# Mutations in a nanobody against a HicB family antitoxin

The target is a bacterial toxin-antitoxin system HicB family antitoxin.

Target sequence: MKRSELKVKAARYTKIVEWSDEDGCFVGSAPPLIGECCHGKDEAKVYAALCRIVEEWIEILERDGSKLPEPLAGKKFSGKFVLRVEPALHRRLAAKALAAGESLNSFCVKTLCKA

Starting nanobody, numbered sequentially along the chain: AVQLQASGGGFVQPGGSLRLSCAASGFDSPFSVIGWFRQAPGKEREFVSAINLGDGSTYYADSVKGRFTISRDNSKNTVYLQMNSLRAEDTATYYCARAYPGPPRGAYYEESYGVWGQGTQVTVSS

This is the structural model for those sequences.
Amino acid sequence: MKRSELKVKAARYTKIVEWSDEDGCFVGSAPPLIGECCHGKDEAKVYAALCRIVEEWIEILERDGSKLPEPLAGKKFSGKFVLRVEPALHRRLAAKALAAGESLNSFCVKTLCKA
Amino acid sequence: AVQLQASGGGFVQPGGSLRLSCAASGFDSPFSVIGWFRQAPGKEREFVSAINLGDGSTYYADSVKGRFTISRDNSKNTVYLQMNSLRAEDTATYYCARAYPGPPRGAYYEESYGVWGQGTQVTVSS
């Protein structure tokens, strides 16, 4: 793969560098391509490492014949999808939503937000 | 393709020793953690030990501390797990895996590891 092509593919993945109080350092990730994959006390160095890791991981996945995860940067989400559950769970969620005075959708959204 | 090959398993009596090897090919990234996991029949895969190839940090499950030692070849292409004072409960298929070095606590979680080798069987029996 050409280096320029690799850099274009890597650019499509949002790169996140955040301070972690728990770890006392910055932590880098690029979901959905790769989770937390670098850390350090120097934010700029963590970002530089993250960029290299994203490129390397893309090369590894493509060398293995694996499909790259769809990048989230610039992707549009409708907010609608289909979730299929067993009838017993469906009944329990419907009952809980009714008891809470909410639509099934509203109740499920609140529950999923805790994920 | 990135490949990890675990080897060195075998049959050993309780109290004995084995050394497992994890040979890596298809990458030479300075950003790597190599971990050992094991799975006994009917049980979930569990963390054993890991080493950060960048800074040399080592990690051990409580159940193996003092008995197992993780180390690496100076070339950084091979990671070893020296297993001493082996017990029947150490019987399992042992796997090595590779992760990027996220937060140190991530070394303990199999979800952090993106590349997995085929296992090697360790059997501890009288």
């Amino acid at each position: 793969m050409k280096r320029s092509e690799l850099k274009v593919k890597a650019a499509r993945y949002t790169k996140i560098v955040e301070w972690s109080d728990e770890d006392g350092c910055f932590v880098g990730s690029a979901p959905p391509l790769i989770g937390e994959c670098c850390h350090g006390k120097d934010e700029a160095k963590v970002y530089a490492a993250l960029c290299r890791i994203v490129e390397e991981w893309i090369e590894i996945l493509e060398r293995d014949g694996s499909k790259l995860p769809e990048p989230l940067a610039g992707k549009k989400f409708s907010g609608k999808f289909v979730l299929r559950v067993e009838p017993a769970l469906h009944r329990r969620l419907a009952a809980k939503a009714l008891a809470a005075g909410e639509s099934l959708n509203s109740f499920c959204v609140k529950t999923l937000c805790k994920a | 393709a990135v490949q990890l090959q675990a080897s060195g398993g075998g049959f050993v009596q309780p109290g004995g020793s084995l050394r497992l090897s994890c040979a890596a090919s298809g990458f030479d990234s300075p950003f790597s953690v190599i971990g050992w996991f094991r799975q006994a029949p009917g049980k979930e895969r569990e963390f054993v030990s890991a080493i950060n190839l960048g800074d040399g940090s080592t990690y051990y499950a409580d159940s193996v501390k003092g008995r197992f030692t993780i180390s690496r070849d100076n070339s950084k292409n091979t990671v070893y797990l020296q297993m001493n004072s082996l017990r029947a409960e150490d019987t399992a298929t042992y796997y090595c895996a590779r992760a990027y070095p996220g937060p140190p606590r991530g070394a303990y979680y199999e979800e952090s590891y993106g590349v997995w080798g085929q296992g090697t069987q360790v059997t501890v029996s009288s």

However plausible they seem, all structures and binding effects here are computed predictions, not measurements.

## Proline in place of Gly102

With proline in place of the binder's Gly102, predicted binding weakens. In the starting design, our first template, this CDR3 glycine makes a backbone hydrogen bond to target His39, whereas the mutant has no reliable pose. Proline restricts the backbone and removes its amide hydrogen, so the loop may lose a shape that glycine allows.

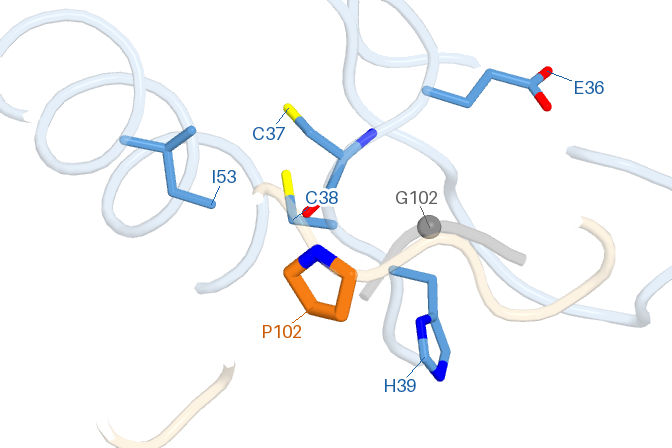
Proline in place of Gly102, overlaid on the template's pose near target Cys37 and His39, with the old side chain gray, the new one orange and target residues blue. Dashes in these pictures mark polar contacts in a single prediction; the text counts only contacts that most of the models share.

## Methionine in place of Tyr100

Carrying methionine in place of Tyr100, the binder is expected to bind worse. This CDR3 tyrosine lies against target Ile34, Cys37, Ile53, Glu56 and Trp57, and hydrogen-bonds to Glu56. The mutant cannot be placed with confidence, perhaps because flexible methionine supplies neither the flat ring nor the hydroxyl.

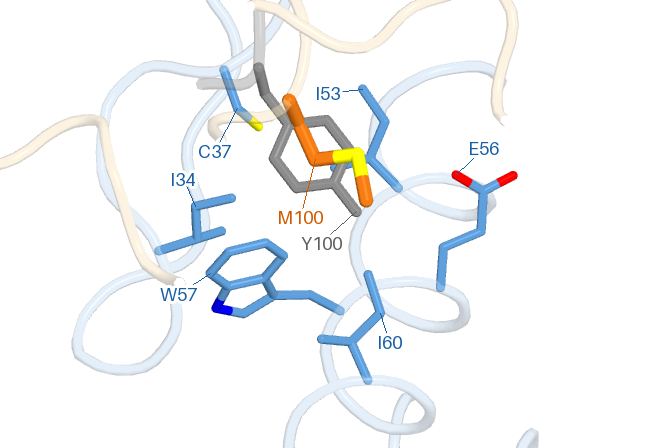
Methionine in place of Tyr100, with target Ile34, Ile53, Glu56 and Trp57.

## Leucine in place of Gly102

Introduced into the template, leucine in place of Gly102 is a predicted setback. The backbone bond to target His39 gives way to an uncertain pose. Since proline also fares poorly, the position probably needs glycine's small size or backbone freedom.

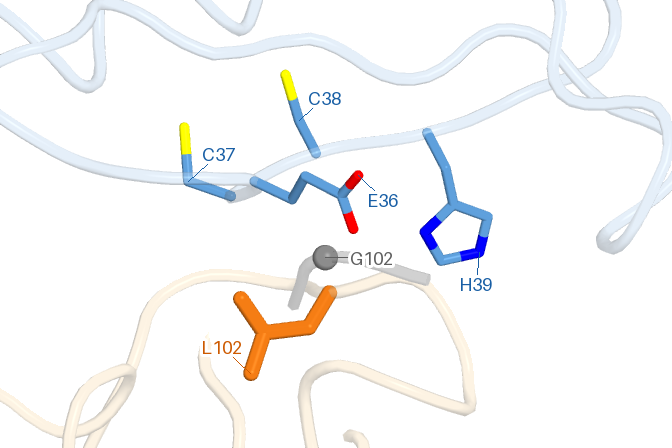
Leucine in place of Gly102, beside target Glu36, Cys37, Cys38 and His39.

## Methionine in place of Ser29, tryptophan in place of Arg98

The verdict on methionine in place of Ser29 and tryptophan in place of Arg98 is poorer predicted binding. Both original residues engage target Glu56, Ser29 from CDR1 by a hydrogen bond and Arg98 from CDR3 by a salt bridge. No dependable pose emerges for the mutant. Two largely hydrophobic replacements probably suit a carboxylate badly, but neither can be blamed separately.

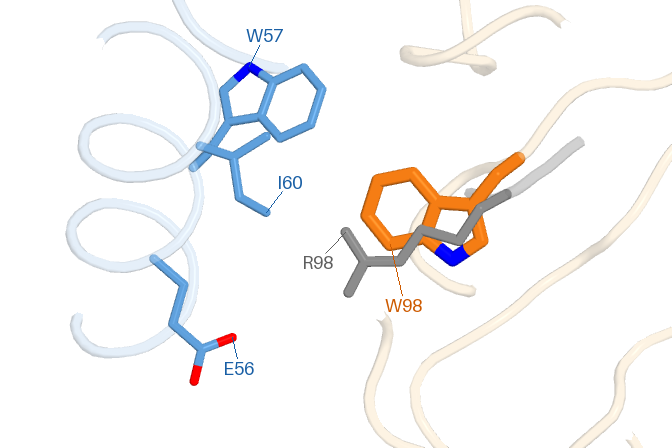
Tryptophan in place of Arg98, with target Glu56, Trp57 and Ile60.

## Alanine in place of Gly114

With alanine in place of Gly114, computed binding holds steady. This CDR3 glycine has no lasting target contact, while alanine reaches target Trp57. A single methyl group may bury too little surface to matter, and the template stays unchanged.

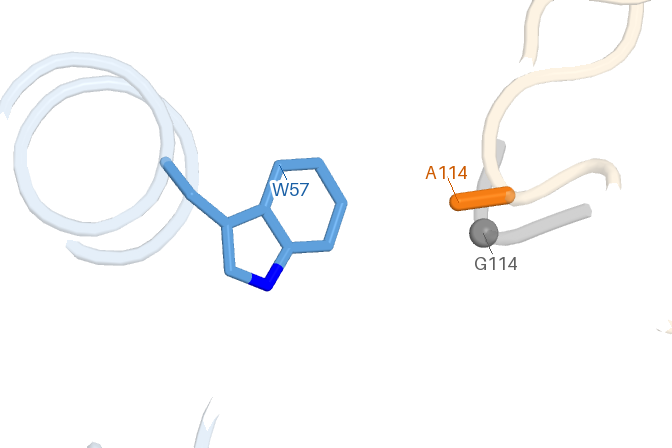
Alanine in place of Gly114, beside target Trp57.

## Asparagine in place of Tyr100

A binder with asparagine in place of Tyr100 is predicted to bind worse. Its pose is unresolved, and a short, polar amide seems a poor substitute for a ring covering target Ile34, Ile53 and Trp57.

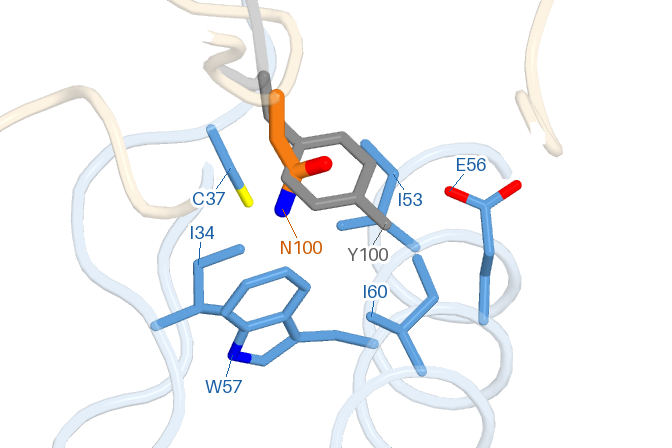
Asparagine in place of Tyr100, overlaid on the template's pose near target Ile34, Ile53, Glu56 and Trp57.

## Phenylalanine in place of Tyr100

In this binder, phenylalanine in place of Tyr100 sets modelled binding back. The ring survives and only the hydroxyl goes, yet the mutant finds no convincing pose. This suggests that the hydrogen bond to target Glu56 matters alongside the packing.

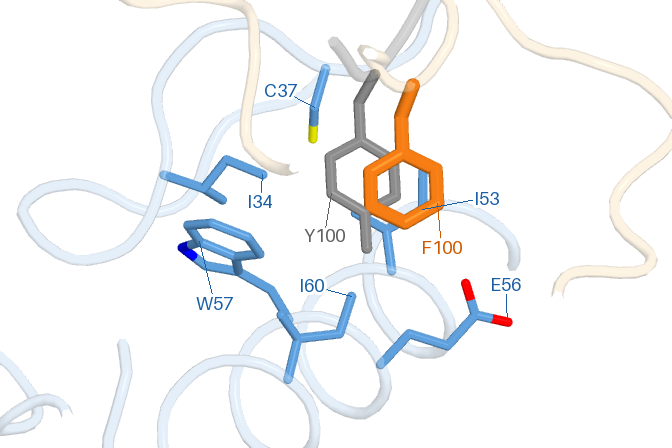
Phenylalanine in place of Tyr100, with target Ile34, Ile53, Glu56 and Trp57.

## Leucine in place of Gly106

The bottom line on leucine in place of Gly106 is greatly improved predicted binding. Where this CDR3 glycine has no persistent contact, leucine rests against target Glu36, and the binder's neighbouring Arg105 gains a salt bridge to that same glutamate. Leucine may both add contact surface and steady the loop. This mutant becomes the template.

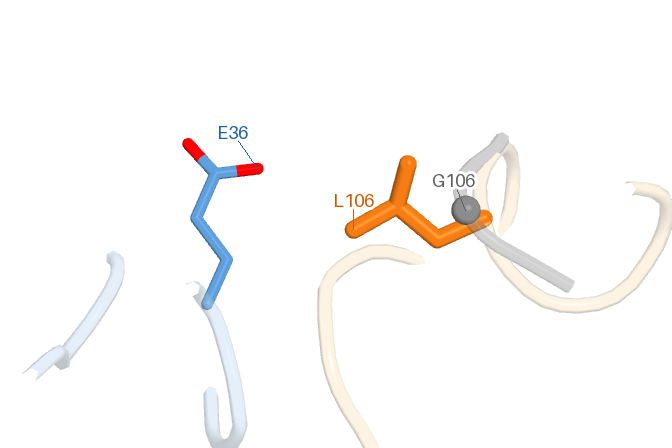
Leucine in place of Gly106, beside target Glu36.

## Isoleucine in place of Phe31, arginine in place of Tyr109

With isoleucine in place of Phe31 and arginine in place of Tyr109, predicted binding improves. In CDR1, Phe31 contacts Ala49, Arg52 and Ile53 on the target's helix, while Ile31 meets Ile53 and Glu56. The binder's Pro103 also gains contact with target His39. Position 109, in CDR3, makes no stable contact before or after. The smaller, branched isoleucine may fit the helix better, but the two effects cannot be separated. Both mutations join the template.

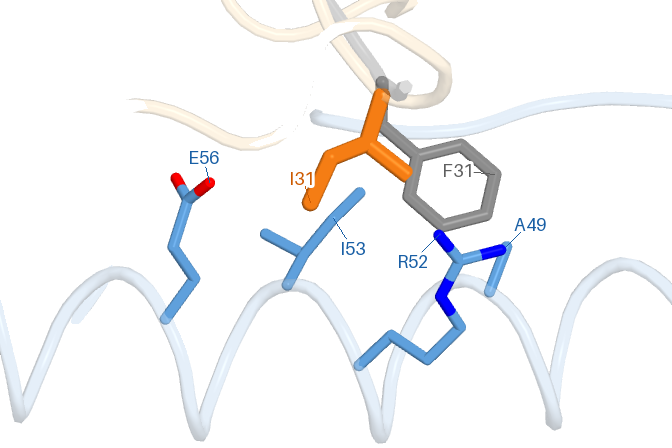
Isoleucine in place of Phe31, with target Ala49, Arg52, Ile53 and Glu56.

## Leucine in place of Pro103

Given leucine in place of Pro103, the binder is expected to bind far worse. This CDR3 proline nestles against target Asp23, Val27 and His39; leucine keeps only His39, and the pose shifts. The binder's Ile31 trades target Ile53 for Ile60, and its Arg98 picks up target Trp57 and a salt bridge to Asp64. Meanwhile, binder Val2 leaves target Ile60, and binder Asp28 loses a backbone hydrogen bond to target Glu56. Proline's compact, rigid ring probably keeps the loop seated.

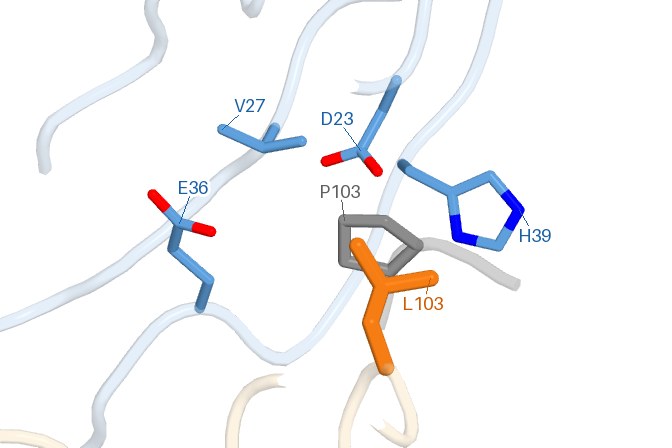
Leucine in place of Pro103, with target Asp23, Val27, Glu36 and His39.

## Isoleucine in place of Phe27, asparagine in place of Arg105

Introduced together, isoleucine in place of Phe27 and asparagine in place of Arg105 are a large predicted setback. In CDR1, Phe27 only grazes target Glu56, whereas Arg105 forms salt bridges with target Glu22, Asp23 and Glu36. The mutant has no trustworthy pose. Losing the positive charge beside this acidic patch is a likely cause, although the mutation at 27 may contribute.

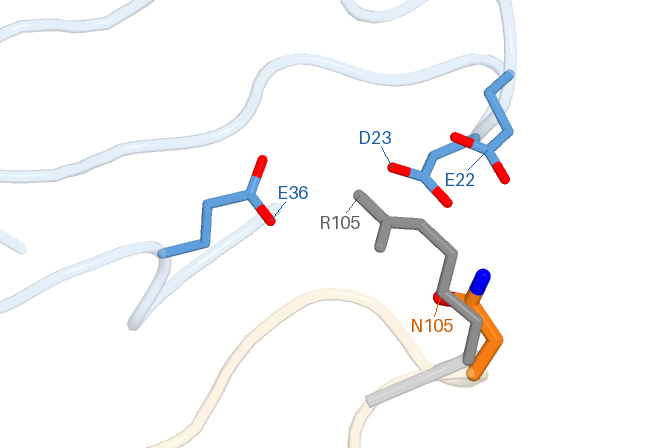
Asparagine in place of Arg105, overlaid on the template's pose near target Glu22, Asp23 and Glu36.

## Tyrosine in place of Pro103

The result for tyrosine in place of Pro103 is much poorer computed binding. Proline's fit against target Asp23, Val27 and His39 gives way to no clear arrangement. As with leucine, added bulk or lost rigidity could be responsible.

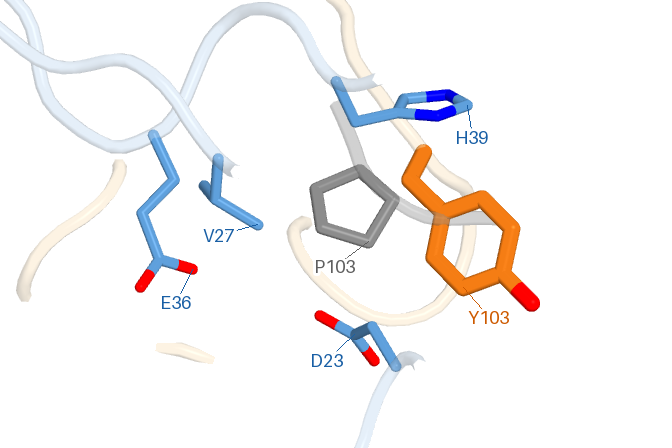
Tyrosine in place of Pro103, with target Asp23, Val27, Glu36 and His39.

## Phenylalanine in place of Gly26

With phenylalanine in place of Gly26, modelled binding weakens. This CDR1 glycine just brushes target Ile60, and phenylalanine finds no steady partner. Binder Asp28 loses its backbone bond to target Glu56, and binder Pro103 its contact with target His39, so the harm may come indirectly through loop shape.

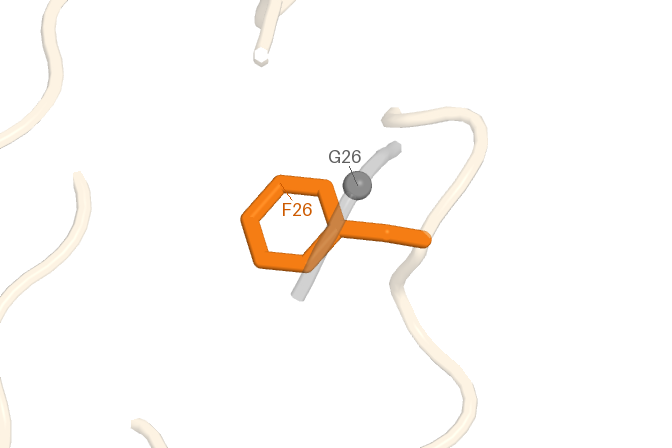
Phenylalanine in place of Gly26, with no target residue near enough to draw.

## Phenylalanine in place of Gly114

Carrying phenylalanine in place of Gly114, the binder is predicted to bind better. The new ring lies against target Trp57, where glycine makes no lasting contact. Alanine reaches the same residue without benefit, so a larger hydrophobic surface probably matters.

Elsewhere, the binder's Pro101 and Gly102 gain backbone-to-backbone hydrogen bonds with target His39 and Cys37 respectively, and its Ile31 reaches target Ala49. Binder Val2, Pro103 and Leu106 lose their respective contacts with target Ile60, His39 and Glu36. This mutant becomes the template.

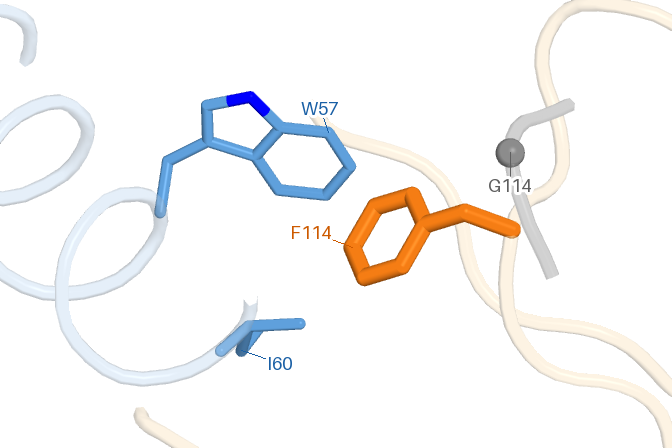
Phenylalanine in place of Gly114, with target Trp57 and Ile60.

## Aspartate in place of Pro30

Introduced into this template, aspartate in place of Pro30 is neutral for predicted binding. The CDR1 proline only skims target Arg52, while aspartate forms a salt bridge with it, and binder Leu106 regains target Glu36. These added contacts do not explain the unchanged outcome, though the cost of stripping water from charges may offset them. The mutation is not kept.

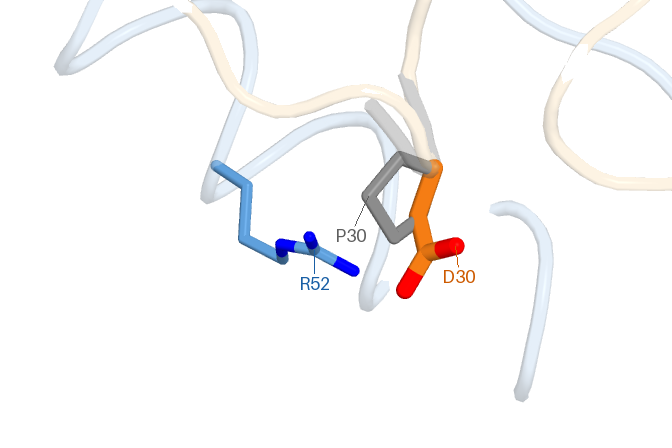
Aspartate in place of Pro30, beside target Arg52.

## The resulting design and what the target wants

The best design in the series carries Ile31, Leu106, Arg109 and Phe114. It has a confidently modelled interface and is predicted to bind far better than the start.

Final sequence: AVQLQASGGGFVQPGGSLRLSCAASGFDSPISVIGWFRQAPGKEREFVSAINLGDGSTYYADSVKGRFTISRDNSKNTVYLQMNSLRAEDTATYYCARAYPGPPRLAYREESYFVWGQGTQVTVSS

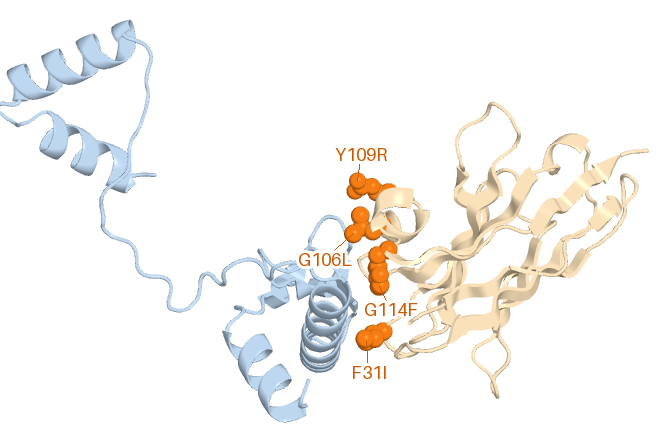
The whole final complex, with the target pale blue, the binder pale orange and side chains that differ from the start as orange spheres.

The predictions favor an interface carried mainly by CDR3. Against the target's helix, they favor tyrosine at binder position 100, for both ring and hydroxyl, and a large hydrophobic side chain such as phenylalanine at 114, against target Trp57. In CDR1, hydrophobic Ile31 covers target Ala49, Arg52 and Ile53, though its benefit is seen only together with Arg109.

Along the target strand bearing Cys37 and His39, they favor the binder's proline-rich stretch from 101 to 104, especially glycine at 102 and proline at 103. Leucine is preferred to glycine at 106, even though its own contact does not persist in the final model.

The favored charges are complementary: binder Arg105 faces target Glu22, Asp23 and Glu36, binder Arg98 pairs with target Glu56, and binder Asp28 with target Arg52. The predictions argue against replacing Tyr100 or adding bulk at binder positions 26, 102 and 103 and, less certainly because those mutations come in pairs, against giving up Arg98 or Arg105.